The target was UPF0102 protein GCM10011365_11590 from Pseudomonadota, and the binder was a 73-residue minibinder.

Target sequence: MACEFLQQQGLTLLTGNFRIKAGEVDLIMQDGDTVVFIEVRYRRHQQWASAEESVTRAKQHRICQAAAAYLKKKHMTNRCYCRFDVVAINGSLTPPRINWIENAFQQTFFN

Starting binder sequence: MKVIGYDKHNGIRYRFELDLKTGKSVISEAGSEKPLLTFYYYIPKGELSDKELRELYYRLAKEELKEFLEENQ

The two are predicted to dock like this:
């Protein structure tokens, strides 16, 4: 489970499954002074192909839109560091293998 | 990060490292500072001792290296 894994790494859950009409974010967590927006991917096949390549430009845009809405709702826009991570889980393995890619893509919601 | 073992594959020696606090696993060619593979295994805290974790991670990481090398052949 991605949330439990990230909590073991020291992150604190802020909100799960944050959704607006224009986008969604699977997990929003706090890592020190940084708000982390996380896309969770589940894999059934044991491949080392990059998990970064599985997040399309369109999906990135939707995540960024949801992230911007969250920051606005919490009055945090331009008042915190943020980043976008991907957590790829190969749950067919025992124990599950996790590829955690910090800063997997950059925000685009004001460009 | 602590070295937990080495293994040889097709004449190349690989170094296996583990950070027991985070579970971060790194595989590198023995003479290289650049990681070849970086990953984690999720194991709930308290299920295994440090020794058991090192042994499990080393065994599993050898299989991961084998799979990675086969994919890139």
């Amino acid at each position: 489970m991605a949330c439990e894994f990230l909590q073991q790494q020291g992150l604190t859950l802020l909100t799960g499954n944050f959704r607006i009409k224009a986008g969604e974010v699977d997990l929003i967590m706090q890592d020190g002074d940084t708000v982390v927006f996380i896309e969770v991917r589940y894999r059934r096949h044991q491949q080392w192909a990059s998990a970064e390549e599985s997040v399309t430009r369109a999906k990135q845009h939707r995540i960024c839109q949801a992230a911007a809405a969250y920051l606005k709702k919490k009055h945090m826009t331009n008042r915190c560091y943020c980043r976008f991570d991907v957590v790829a889980i190969n749950g067919s393995l025992t124990p599950p293998r996790i590829n955690w890619i910090e800063n997997a893509f950059q925000q685009t919601f004001f460009n | 990060m602590k070295v937990i073992g080495y293994d040889k594959h097709n004449g190349i020696r690989y170094r296996f490292e583990l950070d027991l606090k985070t579970g971060k696993s790194v595989i590198s060619e023995a003479g290289s500072e650049k990681p070849l593979l970086t990953f984690y295994y999720y194991i709930p805290k308290g299920e295994l001792s440090d020794k058991e974790l090192r042994e499990l991670y080393y065994r599993l990481a050898k299989e991961e290296l084998k799979e990675f090398l086969e994919e890139n052949q």

Everything below, structures and outcomes alike, was computed, resting on a model's own judgement of the interface and not on any measurement.

The first step was E67V, on the binder's helix 1. This mutation is predicted to be strongly beneficial, and V67 was carried forward. E67 had packed on the target's Q46; V67 packed on Q46 and also reached W48. A nonpolar side chain probably suits the broad, greasy ring of W48 better than a charged one. The gain came despite some losses around the binder's Y42, which no longer paired backbone to backbone with P96 or packed on I98.

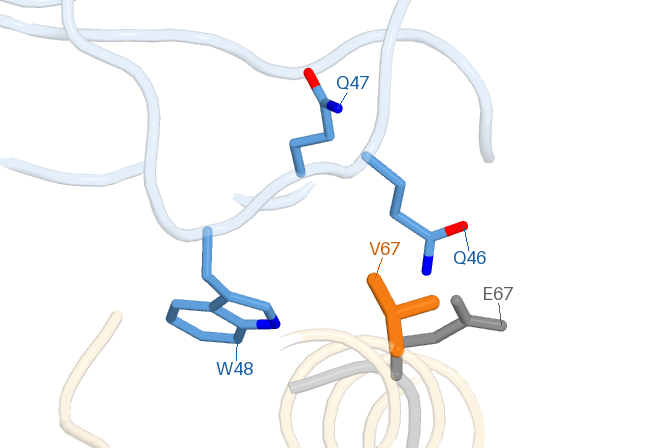
E67V beside the target's Q46, Q47 and W48, with the old side chain in gray, the new one in orange and the target's residues in blue. In every panel, a dashed line is a polar contact in that particular model; the text goes by what most predictions agree on, which may be fewer bonds.

The next step joined two mutations further along the same helix, F68Y + E71Q. Together they are predicted to be beneficial, and both entered the baseline. Residue 68 packed on the target's W48 before and after, as phenylalanine and then as tyrosine. At 71, the glutamate side chain had hydrogen bonded to the backbone of W48 and packed on Q47 and W48; glutamine kept the hydrogen bond and the W48 packing but let go of Q47. Glutamine can hydrogen bond without carrying a charge, which may have helped, but the step doesn't show which mutation mattered.

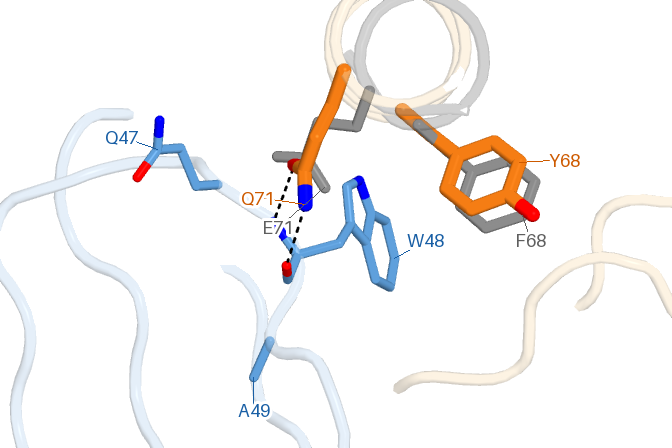
F68Y and E71Q beside the target's Q47, W48 and A49.

L60I + V67S followed, both on helix 1. The pair is predicted to be strongly deleterious, so the baseline kept L60 and V67. L60 had packed on the target's L93 and P95, while I60 held only P95. V67 had packed on Q46, and S67 made only marginal contact with Q46 and W48. The binder's Y41 also lost its packing on P96. Less nonpolar surface against the target is a likely reason, though the share owed to each mutation is unknown.

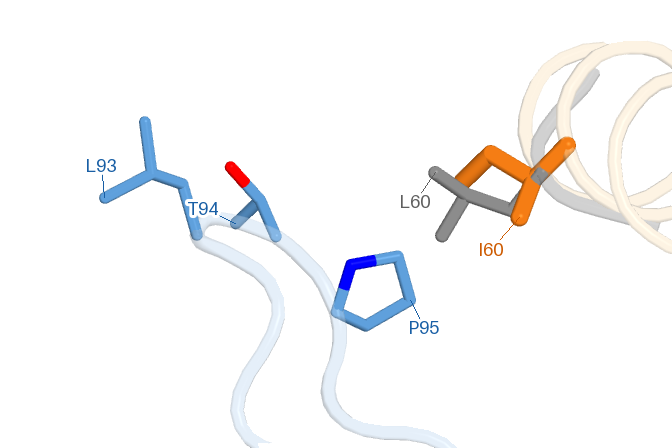
L60I beside the target's L93, T94 and P95.

V67E + Q71E put glutamate back at two helix positions while leaving Y68 in place. This step is predicted to be strongly deleterious, and neither mutation was kept. E67 had little more than a glancing contact with the target's Q46 and W48, where V67 had packed on Q46. E71 still hydrogen bonded through its side chain to the backbone of W48 and even regained Q47, so the contacts at 71 don't account for the drop. Two added negative charges may suit this surface poorly, but the mutations weren't separated.

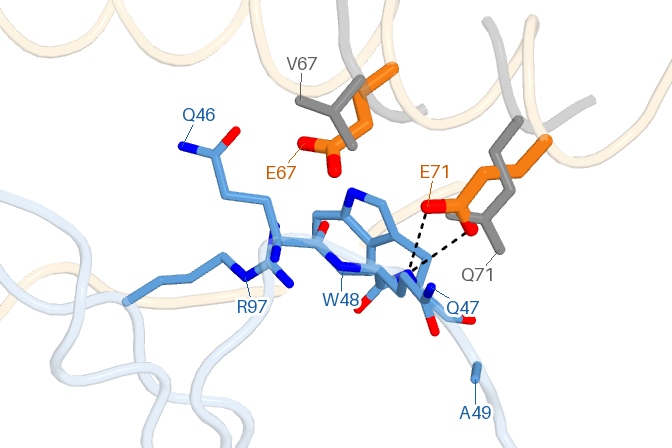
V67E and Q71E beside the target's Q46, Q47, W48, A49 and R97.

T22S + Y68M paired a loop position with one on helix 1. The combination is predicted to be strongly deleterious, and the baseline stood. T22 had offered a backbone hydrogen bond to the target's Q9, and Y68 had packed on W48. The model could not place the variant with confidence, so there were no new contacts to compare. Methionine lacks the aromatic ring that had faced W48, which may have contributed, but the effect of T22S is just as unresolved.

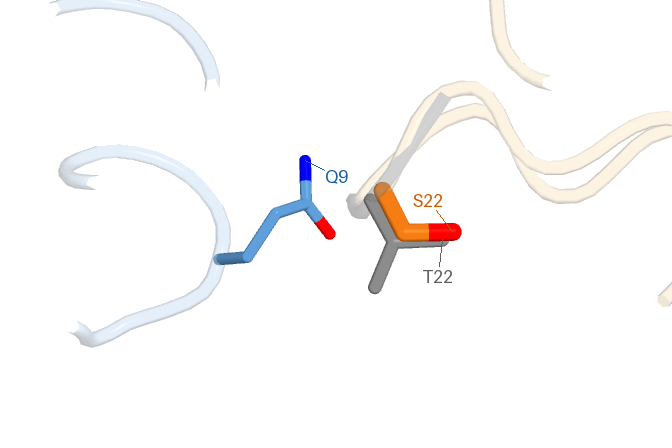
T22S beside the target's Q9.

L60K tested a charged side chain on helix 1 by itself. It is predicted to be deleterious, and L60 stayed. The leucine had packed on the target's L93 and P95; the lysine gave that up for a side-chain hydrogen bond to the backbone of T94. The binder's Y41 and L56 picked up packing on P95, but Y40 lost I98 and E64 lost its backbone hydrogen bond to W48. A long, charged side chain is probably a poor substitute for leucine beside nonpolar L93 and P95.

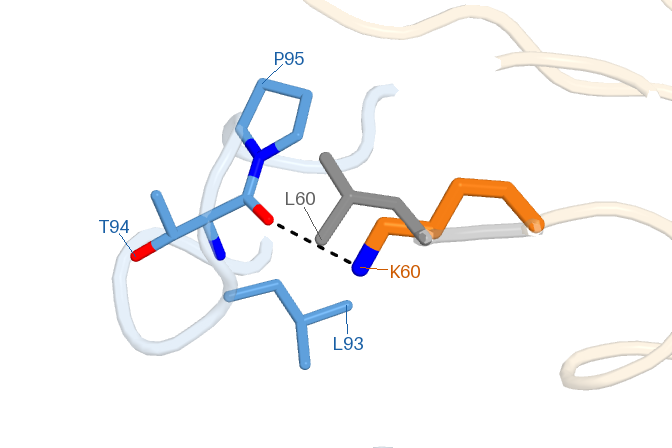
L60K beside the target's L93, T94 and P95.

S25I + I43V changed a residue on strand 3 and one in a loop. The two are predicted to be beneficial together, and I25 and V43 joined the baseline. Residue 25 had no steady contact with the target in either form. I43 had made a backbone hydrogen bond to Q8; V43 instead packed on P95, where the binder's Y41 and L56 now packed too, while Y57 moved off. More nonpolar contact around P95 may explain the gain, though S25I could have helped in some way the contacts don't show.

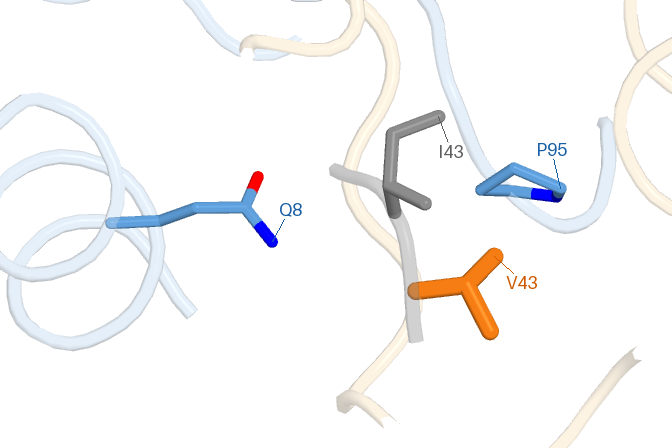
I43V beside the target's Q8 and P95.

L37V shortened a nonpolar side chain on strand 4. This single mutation is predicted to be strongly deleterious, and L37 was retained. L37 had packed on the target's W48, and V37 had no steady contact at all. The binder's F39 lost W48 as well, and E64 lost its contacts with Q46. Y42 gained M1, I98 and a backbone pairing with P96, without making up the difference. Valine is smaller than leucine and was probably too short to cover W48 from here.

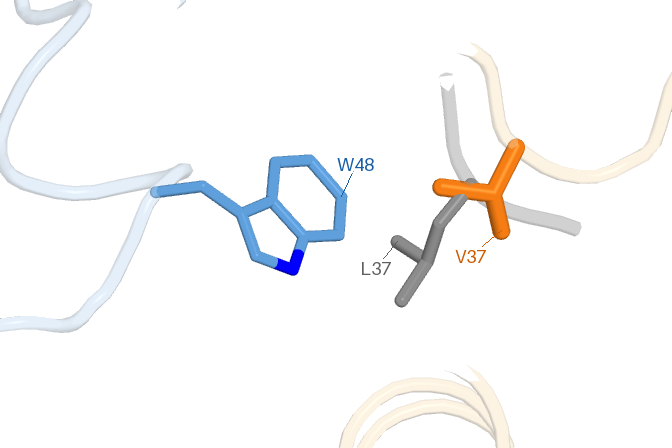
L37V beside the target's W48.

K21R swapped one positively charged loop residue for another. It is predicted to be neutral, and the baseline kept K21. Both side chains sat at the margin of the interface, with only slight contact with the target's Q8. With the charge preserved and so little contact to alter, a flat result is unsurprising.

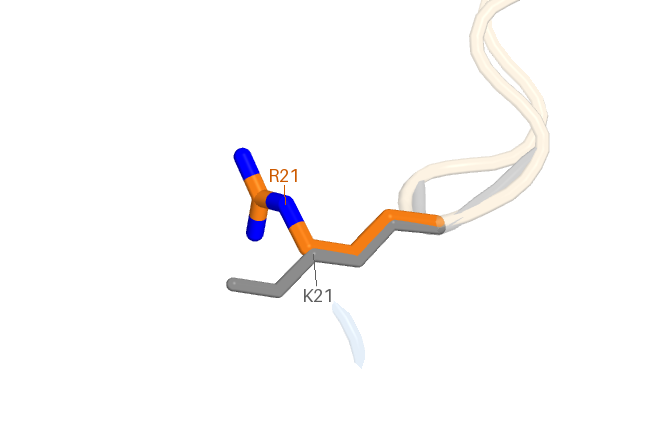
K21R, with no target residue close enough to be drawn.

E64I replaced an acidic residue in the middle of helix 1. The mutation is predicted to be strongly deleterious, and E64 remained. In the baseline, E64 formed a salt bridge with the target's R97, hydrogen bonded to Q46, packed on both, and made a backbone hydrogen bond to W48. The variant had no pose the model trusted, so its new contacts are unknown. Isoleucine cannot answer the positive charge of R97, which is the likeliest reason for the fall.

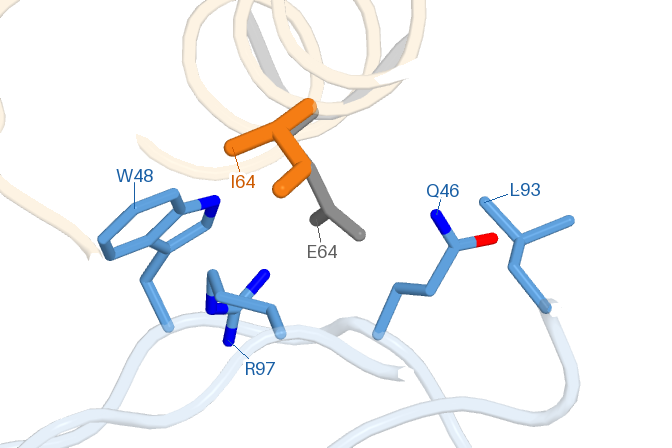
E64I laid onto the earlier design's pose, beside the target's Q46, W48, L93 and R97.

Y41F + V67R combined a loop mutation with one on helix 1. The pair is predicted to be strongly deleterious, leaving Y41 and V67 in place. F41 still packed on the target's P95 and R97 but lost P96. R67 packed on Q46, as V67 had, but brought its positive charge close to that of R97. Repulsion between the two arginines is a reasonable suspect, yet Y41F also removed a hydroxyl group, and its part in the result was not isolated.

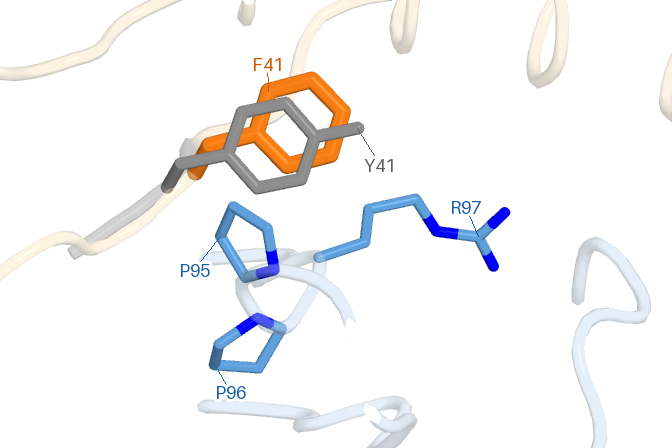
Y41F beside the target's P95, P96 and R97.

Y40H + Y42Q altered two neighboring tyrosines, on strand 4 and in the loop after it. Together they are predicted to be deleterious, and both tyrosines stayed. H40 kept its packing on the target's F5 and its backbone pairing with I98, but its side chain lost I98 and W100. Q42 kept F5 and lost E4 and Q8. Nearby, V43 and L56 came away from P95, while V43 regained a backbone hydrogen bond to Q8. The smaller, more polar side chains probably covered the target less well.

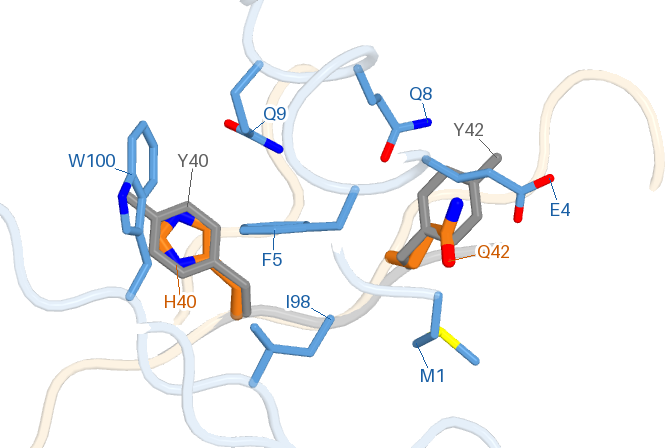
Y40H and Y42Q beside the target's M1, E4, F5, Q8, Q9, I98 and W100.

I25S + Q71E reversed two mutations already in the baseline. This step is predicted to be strongly deleterious, so I25 and Q71 were kept. Residue 25 again had no steady contact either way. E71 retained the side-chain hydrogen bond to the backbone of the target's W48 and added packing on Q47, so its own contacts don't explain the loss. More telling, perhaps, was that Y41, V43 and L56 all lost P95, though neither mutation can be singled out as the cause.

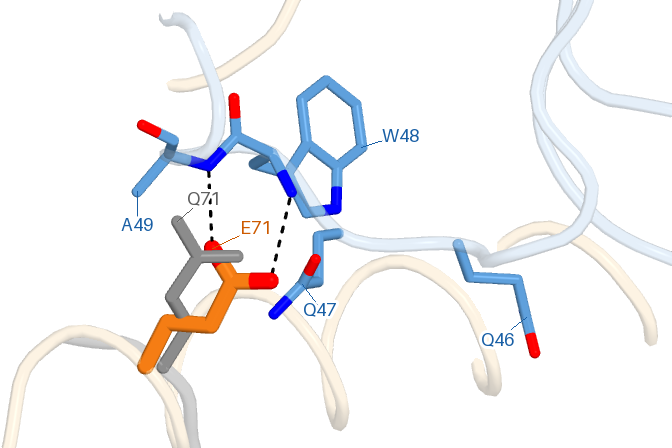
Q71E beside the target's Q46, Q47, W48 and A49.

Y40L + Y41I exchanged two adjacent tyrosines for aliphatic residues. The pair is predicted to be strongly deleterious, and the baseline was unchanged. Y40 had packed on the target's F5, I98 and W100, and Y41 on P95, P96 and R97. No reliable pose emerged for the variant. Leucine and isoleucine are nonpolar but have neither the aromatic ring nor the hydroxyl of tyrosine, so greasiness alone was probably not enough here. Which position suffered more is unknown.

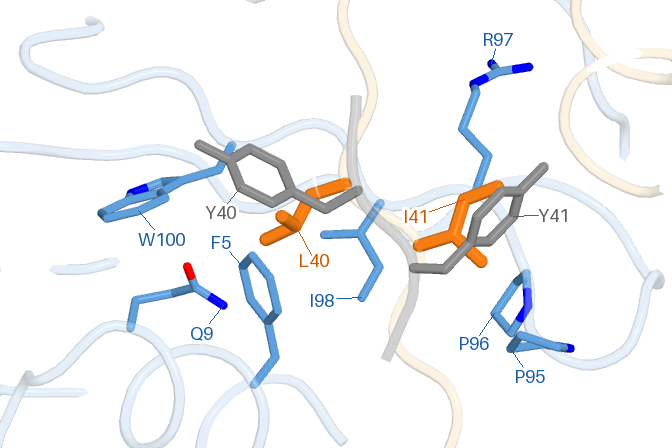
Y40L and Y41I laid onto the earlier design's pose, beside the target's F5, Q9, P95, P96, R97, I98 and W100.

E63A + E64I removed two neighboring acids from helix 1. The combination is predicted to be strongly deleterious, and both glutamates stayed. E63 had made only slight contact with the target's L93, whereas E64 held the salt bridge with R97. The model again gave no dependable pose. Since E64I had already fared just as badly alone, losing the charge opposite R97 could account for this result; what E63A added can't be told.

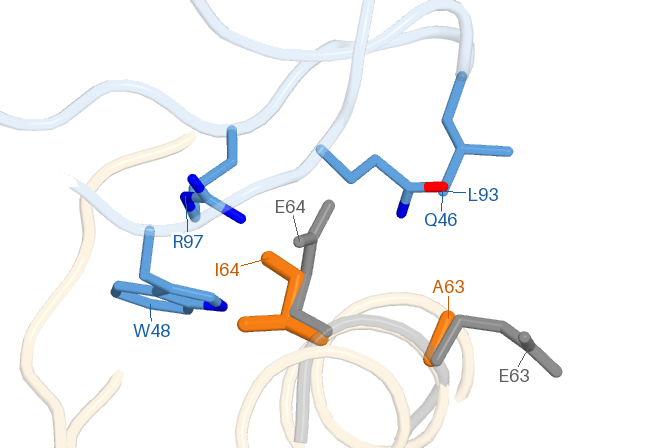
E63A and E64I laid onto the earlier design's pose, beside the target's Q46, W48, L93 and R97.

F39W + Y41G enlarged a side chain on strand 4 and removed one in the following loop. The pair is predicted to be strongly deleterious, and F39 and Y41 were retained. W39 packed on the target's W48 and R97, just as F39 had. G41 was left with marginal contact with F5 and P96, where Y41 had packed on P95, P96 and R97. Glycine has no side chain to cover these residues, a plausible reason for the loss, although an effect of F39W can't be excluded.

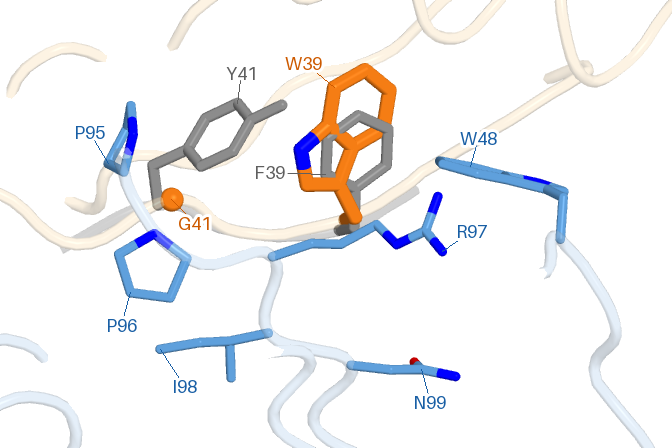
F39W and Y41G beside the target's W48, P95, P96, R97, I98 and N99.

L56F put an aromatic ring near the start of helix 1. The mutation is predicted to be deleterious, and L56 was kept. Both side chains packed on the target's P95. Around them, V43 left P95 and returned to a backbone hydrogen bond with Q8, while Y42 gained M1 and V67 gained W48. These contacts don't clearly explain the result; the bulkier ring may simply have fitted less well.

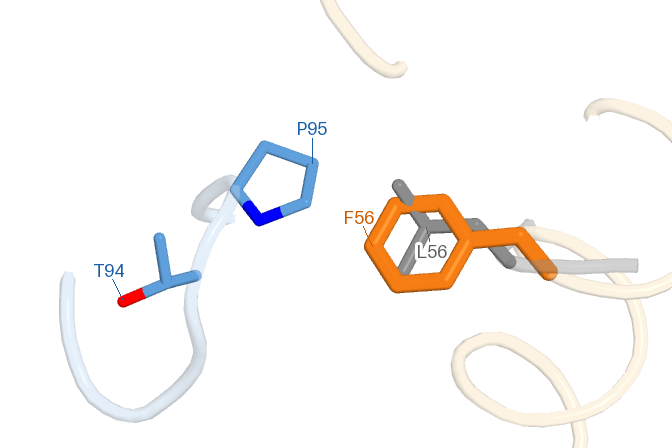
L56F beside the target's T94 and P95.

The best design overall was therefore the one reached with S25I + I43V, which also carried E67V, F68Y and E71Q. It is predicted to be far better than the starting binder.

Final binder sequence: MKVIGYDKHNGIRYRFELDLKTGKIVISEAGSEKPLLTFYYYVPKGELSDKELRELYYRLAKEELKVYLEQNQ

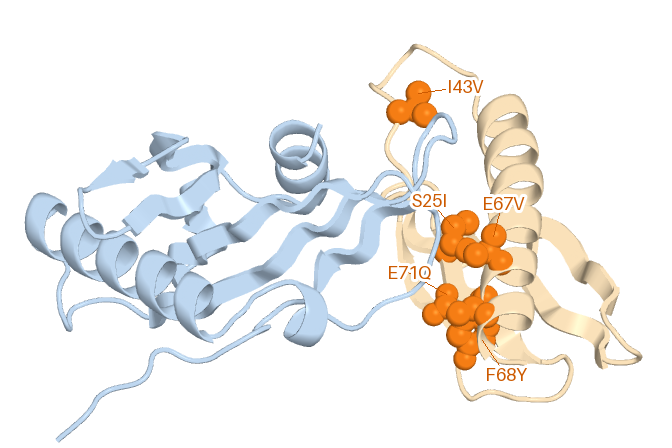
The whole final complex, with the target in pale blue, the binder in pale orange and the side chains that differ from the start as orange spheres.

For this target, the predictions favor a binder that covers W48 with nonpolar and aromatic side chains and meets R97 with a negative charge. L37 needed its full length, since valine alone lost W48. Position 68 held an aromatic residue in every favored design; methionine failed there, but only alongside T22S. Position 67 favored valine over glutamate, and serine, glutamate and arginine all appeared in losing pairs. E64 was the clearest charged requirement, as replacing it with isoleucine was strongly deleterious by itself.

Around L93 and P95, leucine was favored at 60 over lysine and at 56 over phenylalanine; isoleucine at 60 was tested only with V67S. Tyrosines at 40, 41 and 42 covered F5, the P95 to R97 stretch, I98 and W100, and every step that changed them lost ground, though always in pairs. Valine at 43 came with a gain, but S25I arrived beside it. Glutamine at 71 was favored over glutamate, again only in combinations. K21, at the edge, tolerated arginine.

What the predictions advise against is shortening the side chains that reach W48, putting a lysine against L93 and P95, removing the acid opposite R97, and, more tentatively, placing a positive charge at 67 or trimming the tyrosines.